The starting design was an 80-residue minibinder that rested its second and third helices against a bacterial UpxY family transcription antiterminator.

Target sequence: MNALLNAHTKRGCDSPPHIGFASNVSPEAQSSQTGVSSEYVQQEGYNWFVLRATYNRVNAAVEKAKKNDIKTYVPMHYVLKVIAGKKKRIQQPLLPNFLFIYATREQSDSFVKKTVDAPISFIKYYLDKTLPPEANGKNPPLIIPYNAMINFIKATSTDSEHVRIVTAEQCHYKSGDKVRVIAGDFKGVVGKVARIAGQQRIVVEISGLCLVATAYIPTDFIEIVK

Starting binder sequence: MTTREYLEEGYDEFAKGATDDEDEFQDVLDRMYNYAQENFPEEAREDALKFLELVLEKDVDNPKDFRKLFDEFLEKEEKQ

Every structure and binding effect described here was computed, not measured.

On the binder's helix 2, Asp27 and Asp30 formed salt bridges with target Arg52. Binder Tyr33 joined Leu52 and Leu56 of helix 3 around target Tyr55, a loop residue. Further acidic side chains paired with the target's Arg57 and Lys129.

The first candidate, N34E, replaced a helix 2 asparagine that hydrogen-bonded to target Asn56. It was predicted to improve binding and became the working design. Glu34 formed a salt bridge with target Arg11, and the binder shifted, bringing its Asp23 to the backbone of target Leu127 and its Leu29 against target Tyr55. The benefit may have come from this reseating as much as from the charge pair.

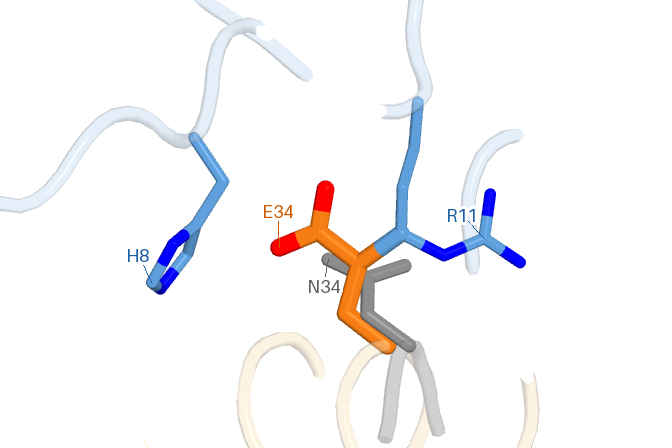
N34E near target His8 and Arg11, with the old side chain in gray, the new one in orange and target residues in blue. Dashes in these pictures mark polar contacts in a single prediction; the description keeps to bonds found in a majority of the models.

The next candidate combined E38W in helix 2 with V55F in helix 3, where the old residues only grazed target Lys10 and Tyr55, respectively. Predicted affinity was far lower. No reliable bound model emerged; either large ring might have crowded the interface.

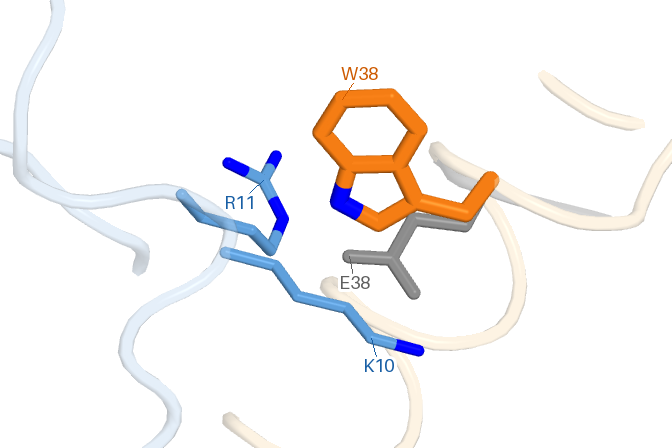
E38W overlaid on the earlier pose, beside target Lys10 and Arg11.

E57M changed a helix 3 glutamate lying against target Ile120. The swap was predicted to be harmful. Methionine still touched Ile120, but binder Leu29 lost contact with target Tyr55. An acid may have suited this generally basic surface better, even next to a hydrophobic residue.

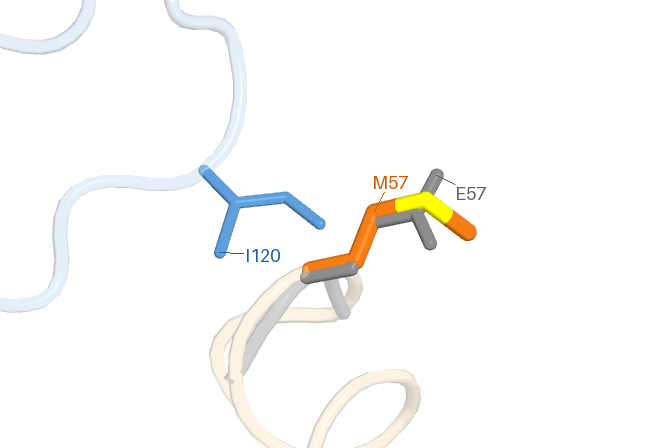
E57M beside target Ile120.

R31Y and E34D came together in helix 2, where Arg31 leaned on target His8 and Glu34 paired with target Arg11. This candidate ranked far lower. Tyr31 scarcely reached target Lys10, and the shorter Asp34 bonded to target Asn56 instead of Arg11. Binder Asp23 gained a salt bridge to target Arg52, but hydrogen bonds to target Leu127 and Lys124 disappeared. Neither swap could be blamed alone.

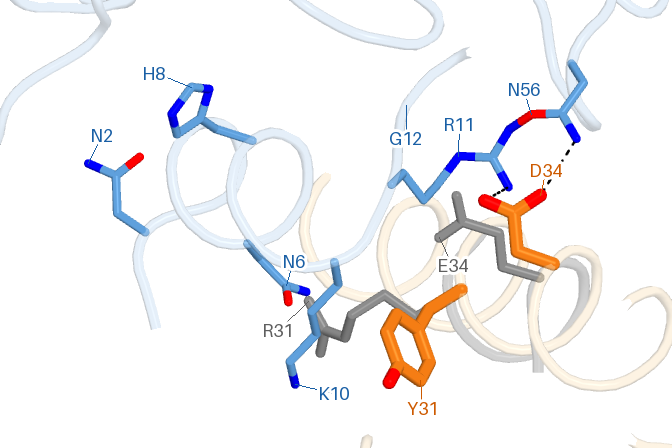
R31Y and E34D among target residues including His8, Lys10, Arg11 and Asn56.

Q26Y replaced a helix 2 glutamine that touched target Arg52 and Thr54 and hydrogen-bonded to target Lys124. Predicted affinity was higher, and the swap joined the working design. Tyr26 lay against Arg52 and Lys124, whose long side chains plausibly suited a flat ring. The pose also moved, adding contact between binder Leu56 and target Phe122, and between binder Asp23 and target Lys129.

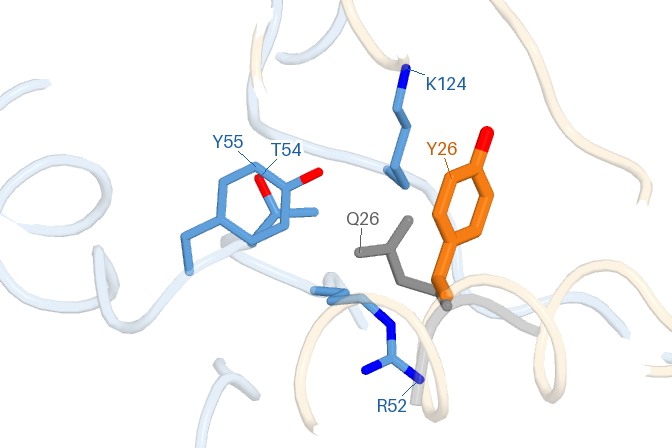
Q26Y with target Arg52, Thr54, Tyr55 and Lys124.

L29E put an acid in place of a helix 2 leucine that by then only brushed target Tyr55. It was predicted to impair binding severely. The binder could not be placed with confidence, perhaps because a charge was costly so close to the hydrophobic cluster around Tyr55.

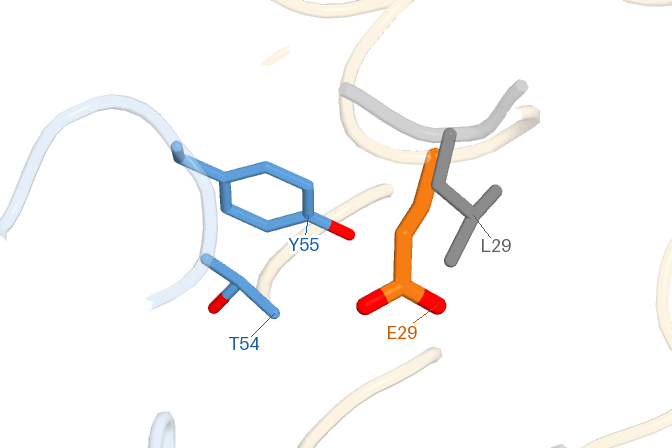
L29E overlaid on the earlier pose, near target Thr54 and Tyr55.

L29V changed the same leucine, this time alongside D30T. Binder Asp30 had paired with target Arg52 and hydrogen-bonded to target Asn97 and the Tyr55 backbone. The candidate ranked far lower and yielded no dependable pose. Losing that network was one possible cause; placing two beta-branched residues, which favor helices less, side by side was another.

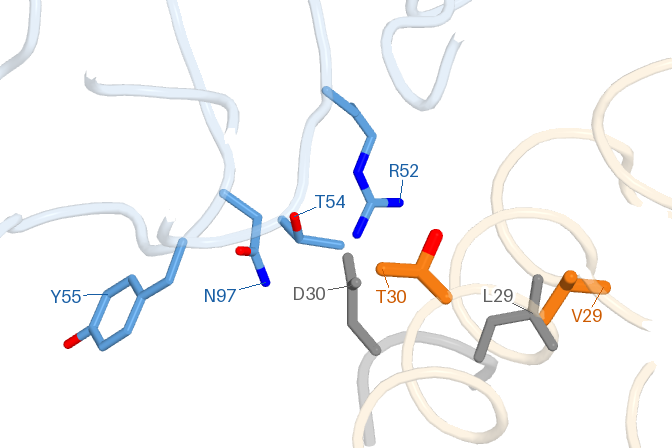
L29V and D30T with target Arg52, Thr54, Tyr55 and Asn97.

E22F altered a helix 2 glutamate that touched target Leu127 and formed a salt bridge with target Lys138. Predicted affinity was lower. In a shifted pose, phenylalanine still met both residues, but its nonpolar contact apparently did not make up for the lost charge pair.

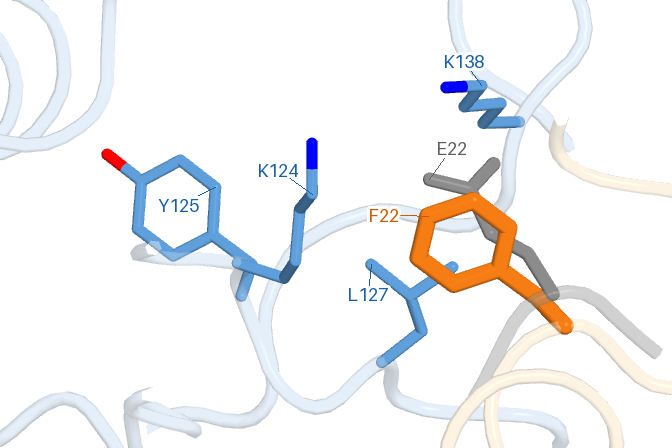
E22F with target Lys124, Tyr125, Leu127 and Lys138.

L52V shortened a helix 3 leucine that rested on target Tyr55 and hydrogen-bonded to it through the binder backbone. The swap was predicted to be very harmful. There was no trustworthy pose to inspect, but valine may have fallen short of the ring or disturbed the helix.

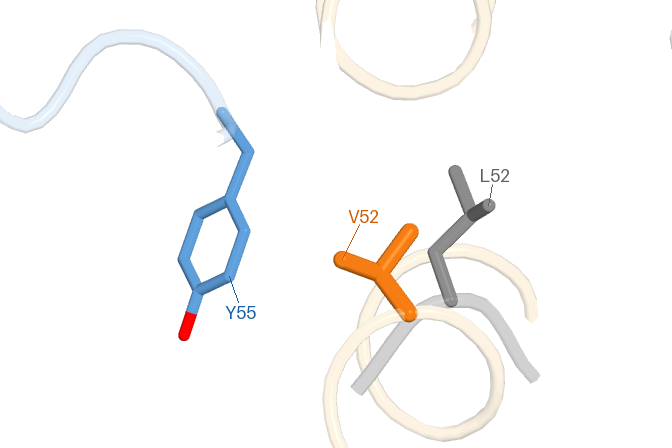
L52V beside target Tyr55.

D23N in helix 2 was paired with D47K in helix 3. Asp23 had touched target Tyr126, bonded to the Leu127 backbone and formed a salt bridge with Lys129, while binder Asp47 had no lasting target contact. The pair was predicted to be helpful, and both swaps were carried forward. Asn23 gave up the salt bridge, kept the hydrogen bond and nestled against Tyr126 and Leu127; Lys47 found no steady partner. Either local fit or the change in overall charge could have contributed.

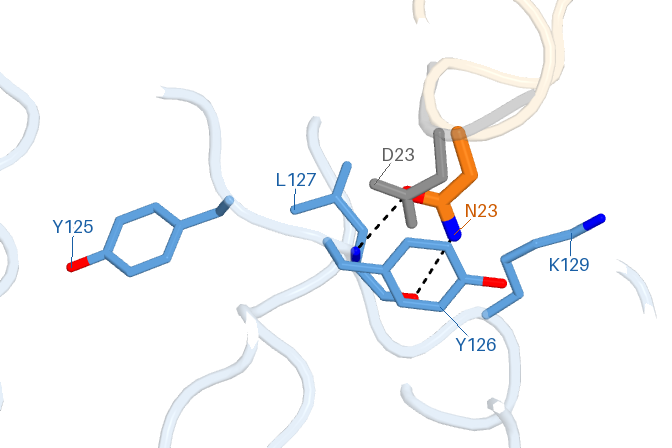
D23N with target Tyr125, Tyr126, Leu127 and Lys129.

E38D and D59H changed a helix 2 glutamate that skimmed target Lys10 and Arg11, and a loop aspartate paired with target Lys114. Together they were predicted to be harmless but offered no gain, and were not kept. Neither new residue held a target contact, suggesting that the Lys114 salt bridge was dispensable.

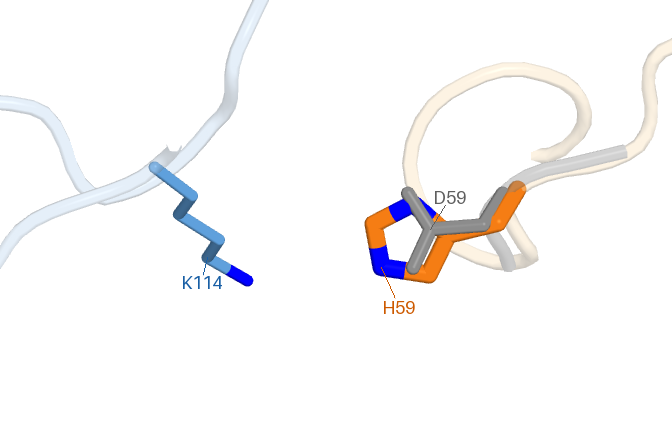
D59H near target Lys114.

D21S and E53V removed two acids: a loop aspartate in faint contact with target Lys129, and a helix 3 glutamate paired with target Arg57. The candidate ranked lower. Ser21 stayed marginal, while Val53 met target Ile120 and Phe122. The missing Arg57 salt bridge seemed the likelier cause, though the swaps were not tested separately.

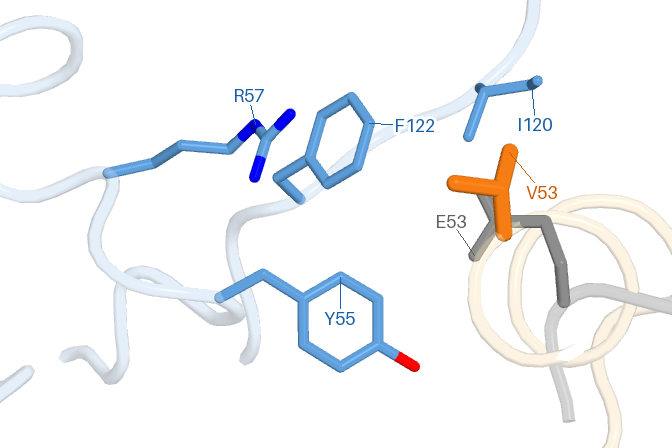
E53V with target Tyr55, Arg57, Ile120 and Phe122.

E34N restored the starting asparagine in place of the glutamate paired with target Arg11, while Q37E changed a helix 2 residue with no stable target contact. Predicted affinity was about the same, and the working design stood. Asn34 bonded to target Asn56 again, and Glu37 remained unengaged. The Arg11 salt bridge may have mattered little in this background, or the nearby new charge may have compensated.

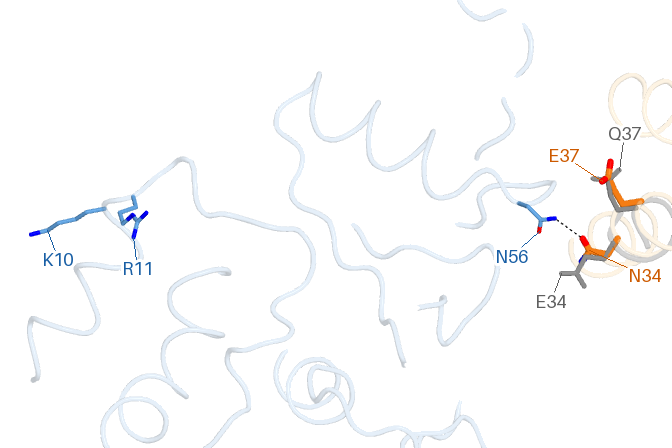
E34N and Q37E with target Lys10, Arg11 and Asn56.

E57D shortened the helix 3 glutamate next to target Ile120. The swap was predicted to be neutral and was not adopted. Aspartate preserved the contact, which, taken with the methionine result, suggested that charge mattered more than length here.

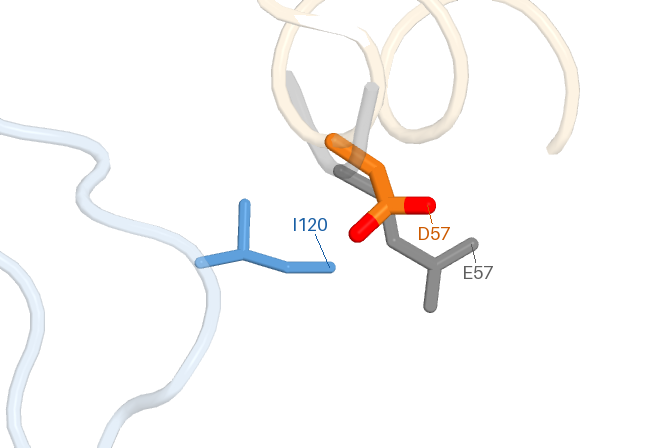
E57D beside target Ile120.

L52E placed an acid where the helix 3 leucine met target Tyr55. It was predicted to impair binding. Glu52 retained both the ring contact and the backbone hydrogen bond, and the backbone of binder Asn23 gained a bond to target Arg52. Glutamate's reach may explain why the drop was milder than with valine, while its charge probably suited the ring less than leucine's hydrocarbon.

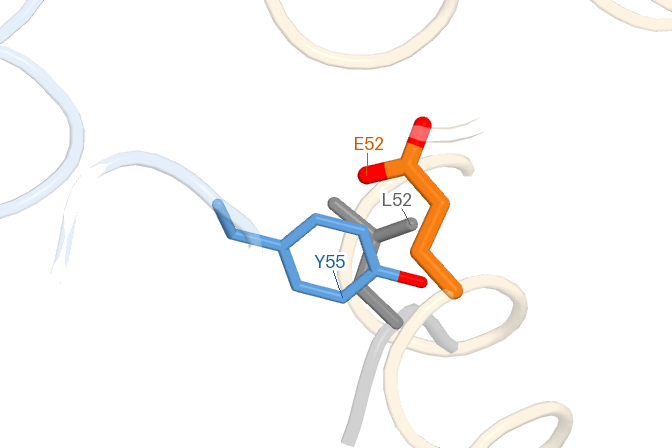
L52E beside target Tyr55.

D30L made a hydrophobic residue of the helix 2 aspartate linking target Arg52, Tyr55 and Asn97. Predicted affinity was far lower. Leu30 touched only target Thr54, and the binder moved, costing its Leu29 a contact and its Leu52 a hydrogen bond with Tyr55. New salt bridges to target Lys124, Lys129 and Lys138 apparently could not replace the aspartate's polar network.

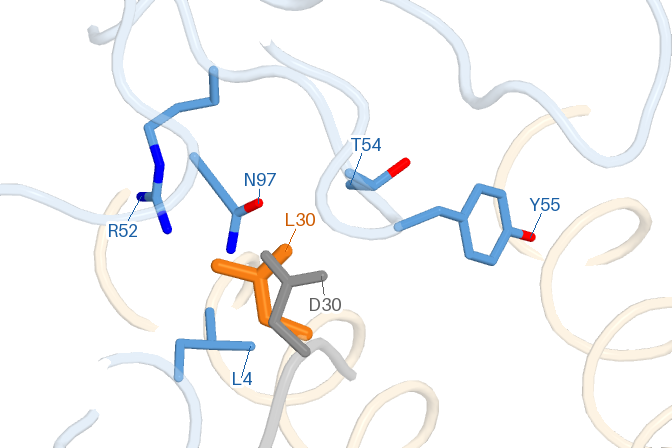
D30L with target Leu4, Arg52, Thr54, Tyr55 and Asn97.

The best design of the series carried D23N, Q26Y, N34E and D47K. It ranked far higher than the start, and its interface was modelled with confidence.

Final binder sequence: MTTREYLEEGYDEFAKGATDDENEFYDVLDRMYEYAQENFPEEAREKALKFLELVLEKDVDNPKDFRKLFDEFLEKEEKQ

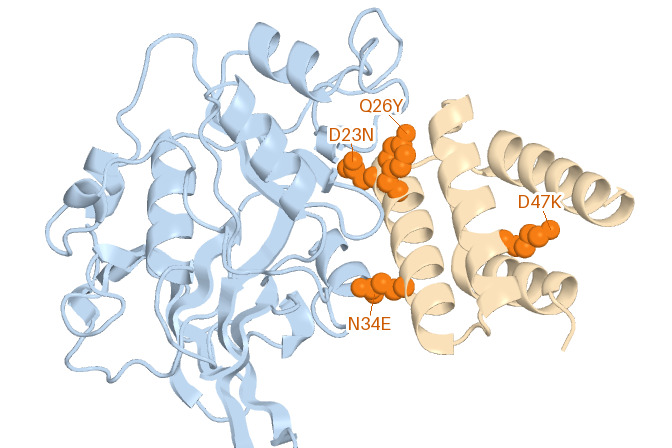
The final complex, with the target in pale blue, the binder in pale orange and side chains that differ from the start as orange spheres.

Overall, the predictions favored a binder that surrounded target Tyr55 with nonpolar side chains and met the nearby basic residues with acids. At the center, they favored aspartate at binder position 30, joined by Asp27 at target Arg52, and leucines at 29 and 52. Binder Tyr33 and Leu56 completed the cluster but, like Asp27, were never varied. Tyrosine was preferred at binder position 26, glutamate at 22 and an acid at 57. Support was weaker for binder Asn23, Lys47 and Glu53, which were tested only in paired swaps, and for Glu34, whose advantage seemed to depend on context. The predictions argued against replacing binder Asp30, putting acids or beta-branched residues at 29 or 52, adding large rings at 38 and 55 together, and trading interface acids for hydrophobic side chains.